# A helical minibinder against a DUF6362 protein

A tryptophan on one helix of the target, a DUF6362 domain-containing protein from Acetobacteraceae, marked the site in this study. Acidic residues lay nearby, and loops and a leucine-rich surface completed the site. The binder had 79 residues. All structures and binding effects described here were computed, and none was measured.

Target sequence: MTPEYVLFDHSRDIADQVAEWLAEAADTLAALPATGTRPSTHCVKWPDVVFDPEDLDWFREMEAFMPPPTAEQIRRMDIALGWLSLIDASQIRLRRVINMRLIVHPISGCNRWSWGKIAAQLGRFERTVKRMHREACEVIAKKIAST

Starting binder: SRAERKIEIAKRIIRRLERQIERAEDRLEELGHNPSGDPSDDTKEQIVGLIIQIIYLEIRLMMAEIWLQLLEEELRKDD

On the binder's first helix, Arg12 and Arg16 formed salt bridges with the target's acidic patch of Asp52, Glu54 and Asp55. On its second, Ile52, Ile55, Tyr56 and Ile59 lay against largely nonpolar target surface, while Ala64 and Trp67 met target Trp58. Each design carried one or more swaps in the binder and was compared with the incumbent, the best design up to that point.

## Ile52Arg, Ile55Leu and Met63Pro

All told, this design was predicted to bind far more weakly than the incumbent. Arg52 gained a salt bridge to target Asp78 but gave up isoleucine's contact with target Trp46, and the binder shifted. Leu55 kept the old partners, while Pro63 lost target Pro106. A charge in a nonpolar spot and a helix-breaking proline were both plausible causes.

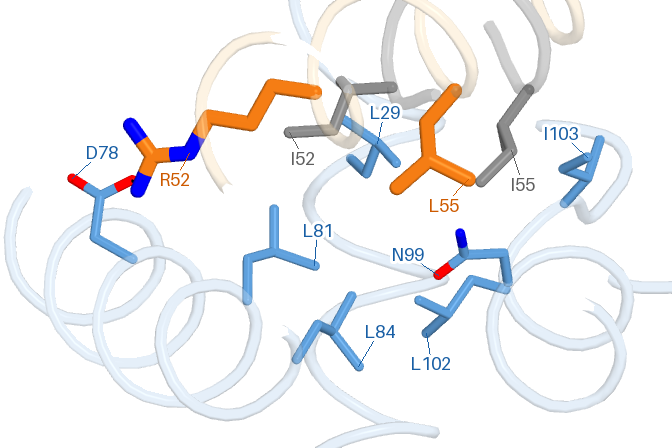
Ile55Leu and Ile52Arg near target Leu29, Asp78 and Leu81, with old side chains gray, new ones orange and target residues blue. The close-ups each come from a single predicted structure, whose polar contacts are dashed; the text goes by what most predictions agree on, which may be fewer bonds.

## Glu45Leu and Arg60Ile

Introduced into the incumbent, these swaps severely impaired predicted binding. Arg60, on the second helix, had hydrogen-bonded to the backbone of target Leu32 and paired with target Glu63. Isoleucine could do neither and merely rested on target Trp58 and Phe59. Leu45 left target Lys45 and only grazed Cys43. The lost polar bonds seemed the likelier cause.

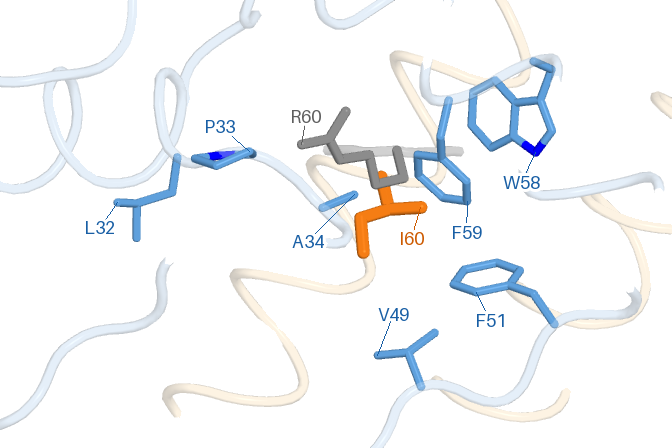
Arg60Ile near target Leu32, Trp58 and Phe59.

## Ile51Asn and Ile55Leu

Modelled with the target, this design seemed a weaker binder. Ile51 had lain against target Arg95 and Asn99, which the smaller, polar asparagine scarcely reached. Leu55 also lost target Asn99, and the binder's Tyr56 lost hydrogen bonds to the backbone of target Leu32 and Pro33. Either swap could have loosened the second helix.

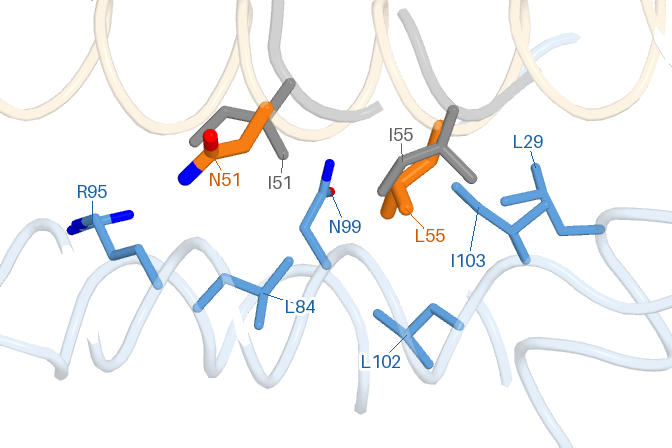
Ile55Leu and Ile51Asn near target Leu29, Arg95 and Asn99.

## Leu17Ala and Ala64Gly

These swaps were expected to lower affinity. Leu17, on the first helix, had brushed target Phe51 and Phe59, whereas alanine made no lasting contact. Gly64 lacked the methyl group that had rested on target Trp58. Both swaps removed nonpolar surface, and glycine may also have destabilized the second helix.

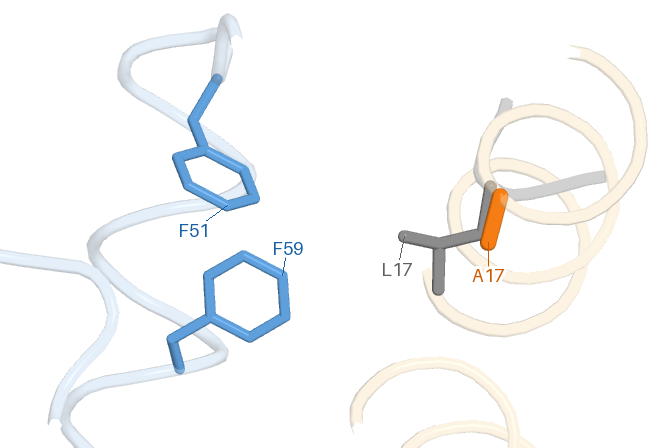
Leu17Ala beside target Phe51 and Phe59.

## Arg16Ala, Glu45Gln and Leu57Ile

This design's engagement with the target faded sharply in the prediction. None of the new side chains held a steady contact. Ala16 gave up the salt bridges to target Asp52 and Asp55, Gln45 left target Lys45, and Ile57 left target Phe51. Removing a positive charge from an acidic patch was a likely cost, though it was not tested alone.

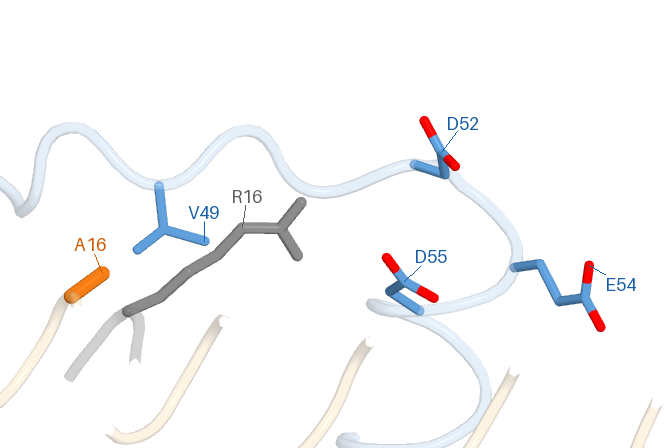
Arg16Ala facing target Asp52, Glu54 and Asp55.

## Gly49Asn, Leu57Met and Met62Ala

Taken together, these swaps gave weaker predicted binding. Asn49, like the glycine before it, only skimmed a target loop. Met57 moved from target Phe51 to Val49, and Ala62 kept target His105 but lost Val104 and Arg112. Leaving the aromatic ring of target Phe51 may have mattered, but the effects could not be separated.

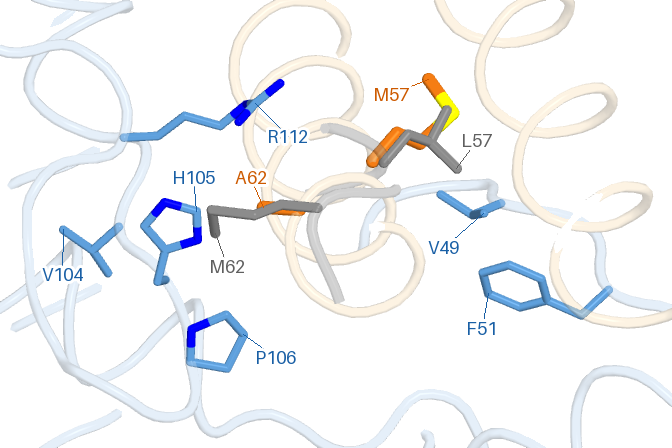
Met62Ala and Leu57Met near target Val49, Phe51 and His105.

## Met63Gln

Placed in the incumbent, this lone swap greatly impaired modelled binding. Glutamine still lay against target Pro106, so the local contacts explained little. Farther along the second helix, the binder's Tyr56 lost target Leu29 and its hydrogen bond to Leu32. A polar amide may have been poorly suited to surroundings that accommodated methionine.

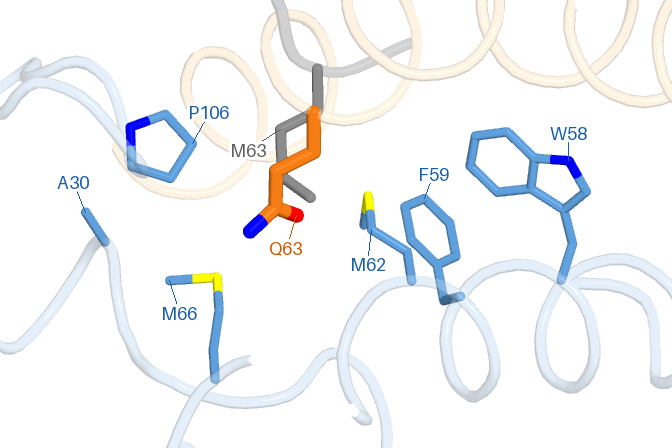
Met63Gln near target Trp58, Met62 and Pro106.

## Ile47Leu and Val48Trp

In the model, this design seemed about equal to the incumbent as a binder, and it was not kept. Leu47 traded a faint contact with target Arg95 for Ala89. Trp48 retained target Leu84 and Ser85, added Cys43 and Gly82, and hydrogen-bonded to the backbone of Leu81. Losses at the binder's Ile55 and Tyr56 may have offset these gains.

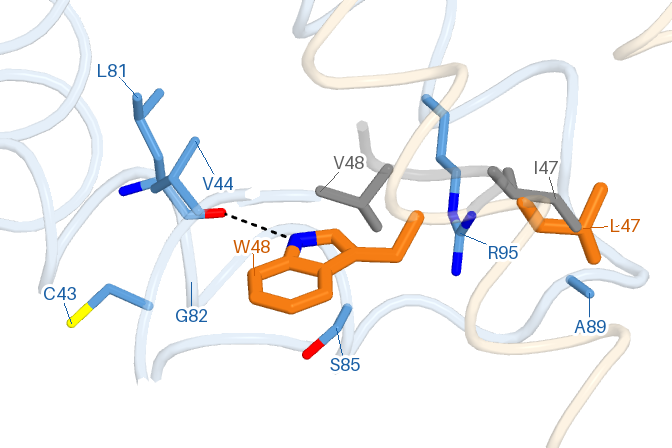
Val48Trp and Ile47Leu near target Cys43, Leu81, Ser85 and Ala89.

## Ile59Tyr

This swap was expected to lower affinity drastically. Ile59, in the middle of the second helix, had fitted against target Ala30 and Ile103. With tyrosine there, no reliable bound arrangement emerged. The ring was probably too large for the space.

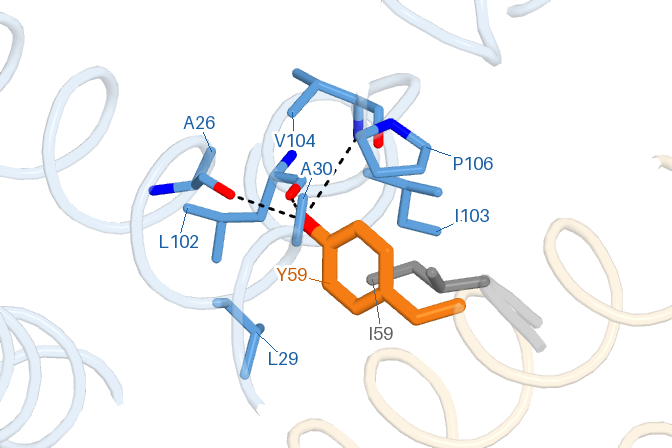
Ile59Tyr near target Leu29, Ala30 and Ile103.

## Gln20Glu, Ile52Tyr and Trp67Met

Predicted engagement with the target fell steeply for this design. Glu20 lost glutamine's hydrogen bond to the backbone of target Val50 and brought negative charge near the acidic patch, where the binder's Arg16 lost its bridge to target Asp52. Tyr52 hydrogen-bonded to target Asp78 but left Trp46. Met67 kept target Trp58 and lost Met62. Any of these could have contributed.

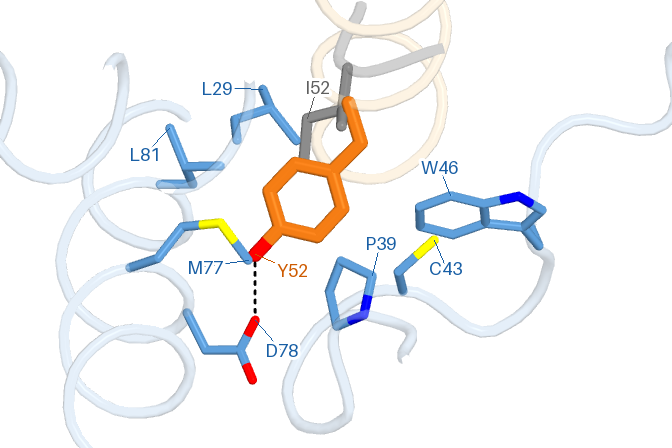
Ile52Tyr near target Trp46, Asp78 and Leu81.

## Arg16Gln, Glu58Thr and Ile59Leu

Overall, this design was computed to bind much more weakly. It could not be placed on the target with confidence, so its new contacts were unknown. The swaps removed the charge facing target Asp52 and Asp55, shortened a side chain resting on target Ile103, and changed the branching beside target Ala30. None could be blamed individually.

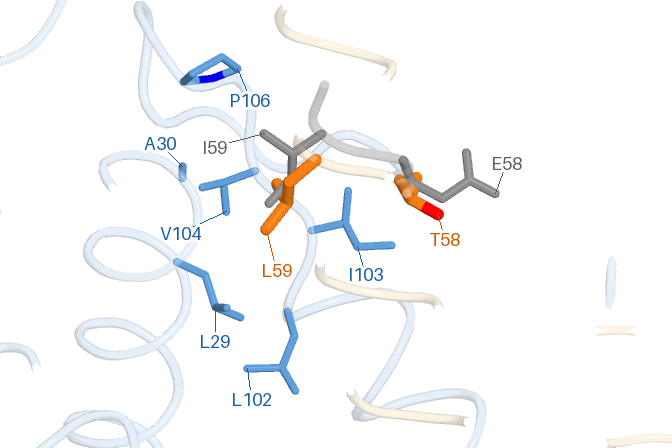
Ile59Leu and Glu58Thr near target Ala30, Leu102 and Ile103.

## Gln53Leu and Arg60Gln

Made in the incumbent, these swaps impaired predicted binding. Leu53 kept target Pro47 and added Trp46. The neutral Gln60, however, only grazed target Leu32, Ala34 and Phe59, losing both the backbone hydrogen bond and the salt bridge to target Glu63. Together with the isoleucine design, this suggested a need for a long, positive side chain there.

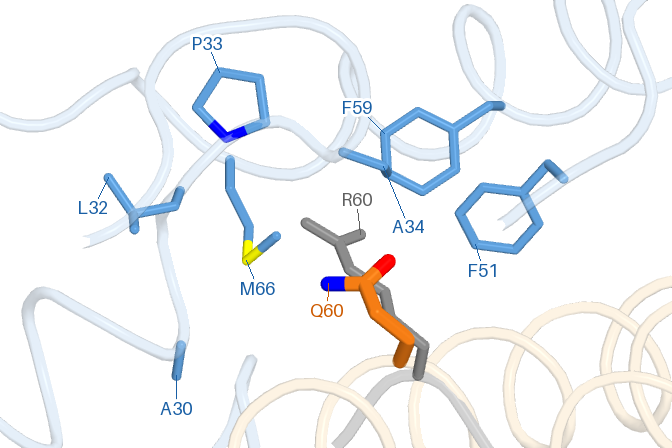
Arg60Gln near target Leu32, Ala34 and Phe59.

## Ile52Asn

As modelled, this design seemed a far weaker binder. Ile52 had nestled against target Trp46 and Leu81, and with asparagine no trustworthy complex formed. Burying an amide there probably cost hydration with little return. The arginine and tyrosine designs were consistent with a preference for a compact, nonpolar residue.

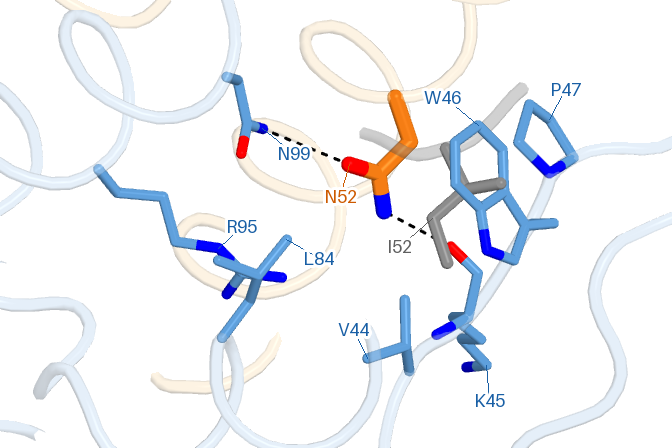
Ile52Asn near target Val44, Trp46 and Pro47.

## Glu45Gln

This swap was expected to raise affinity, and the design became the incumbent. Glu45, early in the second helix, had lain against target Lys45 without forming a salt bridge. Glutamine only brushed target Cys43, Val44 and Lys45, so the contacts did not explain the gain. The result did suggest that the earlier design containing Gln45 had suffered from Arg16Ala, Leu57Ile or both.

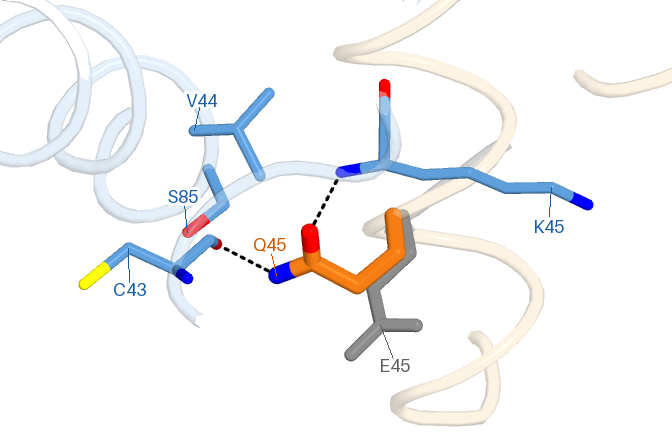
Glu45Gln beside target Cys43, Val44 and Lys45.

## Ile55Thr

This design's predicted engagement dropped far below that of the incumbent. Threonine kept target Leu29 and Leu102 and hydrogen-bonded to Asn99, but lost Ile103. The neighboring binder residue Tyr56 also let go of target Leu32. The new hydrogen bond apparently could not replace isoleucine's close nonpolar fit.

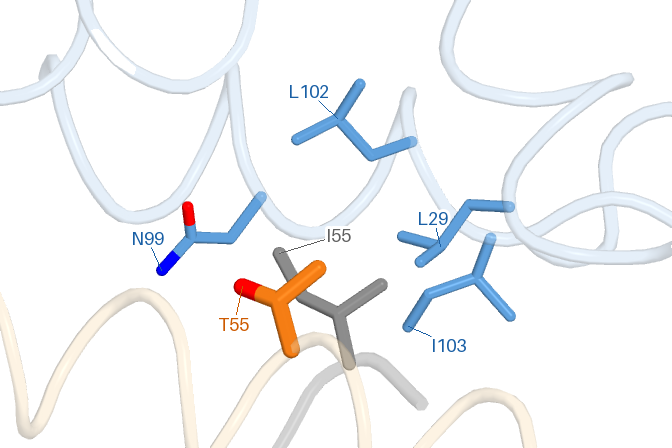
Ile55Thr among target Leu29, Asn99, Leu102 and Ile103.

## Met62Asn and Trp67Phe

On balance, this design was predicted to bind more strongly, and both swaps were carried forward. Asn62 kept only target Arg112, releasing Val104 and His105. Phe67 lay against target Trp58 and Met62, whereas the incumbent's tryptophan had reached only Trp58. Elsewhere, the binder's Asp42 gained a salt bridge to target Lys45. The smaller ring may have fitted better, though neither swap was tested alone.

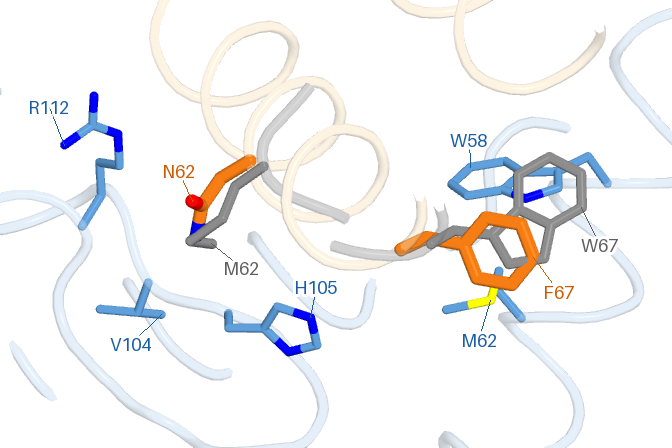
Met62Asn and Trp67Phe near target Trp58, Met62 and Arg112.

## Ile13Val, Val48Leu and Arg60Lys

Added to the incumbent, these swaps boosted predicted binding and were kept. Val13, on the first helix, held target Asp55 and Trp58 and added Phe59. Leu48 extended beyond target Val44 and Ser85 to Gly82 and Leu84. Lys60 preserved the hydrogen bond to target Leu32 and the salt bridge to Glu63. Fuller packing with the polar bonds intact may have accounted for the shared gain.

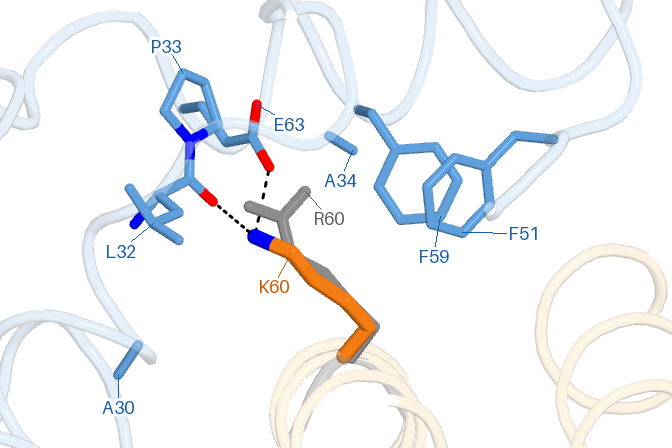
Arg60Lys near target Leu32, Phe59 and Glu63.

## The resulting binder

The best design overall carried Ile13Val, Glu45Gln, Val48Leu, Arg60Lys, Met62Asn and Trp67Phe. It was predicted to bind far better than the starting design, with a confidently modelled interface.

Final binder: SRAERKIEIAKRVIRRLERQIERAEDRLEELGHNPSGDPSDDTKQQILGLIIQIIYLEIKLNMAEIFLQLLEEELRKDD

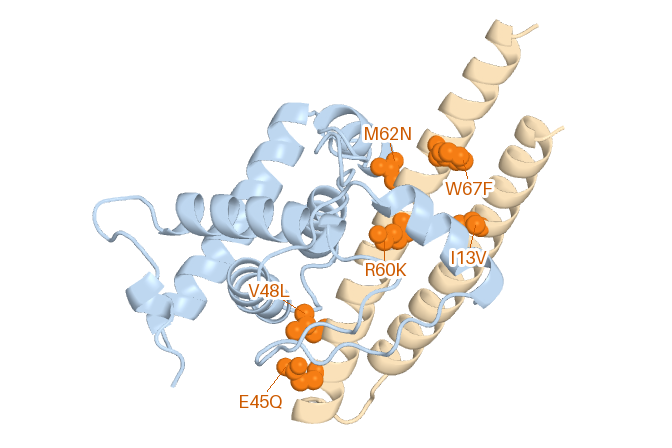
The whole final complex, with the target pale blue, the binder pale orange and the side chains that differ from the start as orange spheres.

## What the target wanted

The predictions favored a nonpolar face on the binder's second helix, with isoleucine at position 52 against target Trp46 and Leu81, at 55 against Leu29 and Leu102, and at 59 against Ala30 and Ile103. Methionine suited position 63, beside target Pro106. Single swaps gave the clearest warnings: polar residues at 52, 55 or 63, and a bulky ring at 59, each carried a large predicted cost. Binder Tyr56 was never swapped, but its hydrogen bond to the backbone of target Leu32 disappeared in several designs modelled as weaker.

Evidence from combined swaps favored arginine at binder position 16, facing the target's acidic patch, and arginine or lysine at 60, reaching target Glu63 and the Leu32 backbone. The best design surrounded target Trp58 with the binder's Val13, Met63, Ala64 and Phe67, and set Leu17 and Leu57 against target Phe51. Binder positions 48 and 62 appeared more adaptable, accepting leucine and asparagine, and glutamine was preferred to glutamate at 45. Above all, the predictions favored keeping the close nonpolar fit and the existing positive charges, and avoiding swaps that bought a new polar bond at the expense of that fit.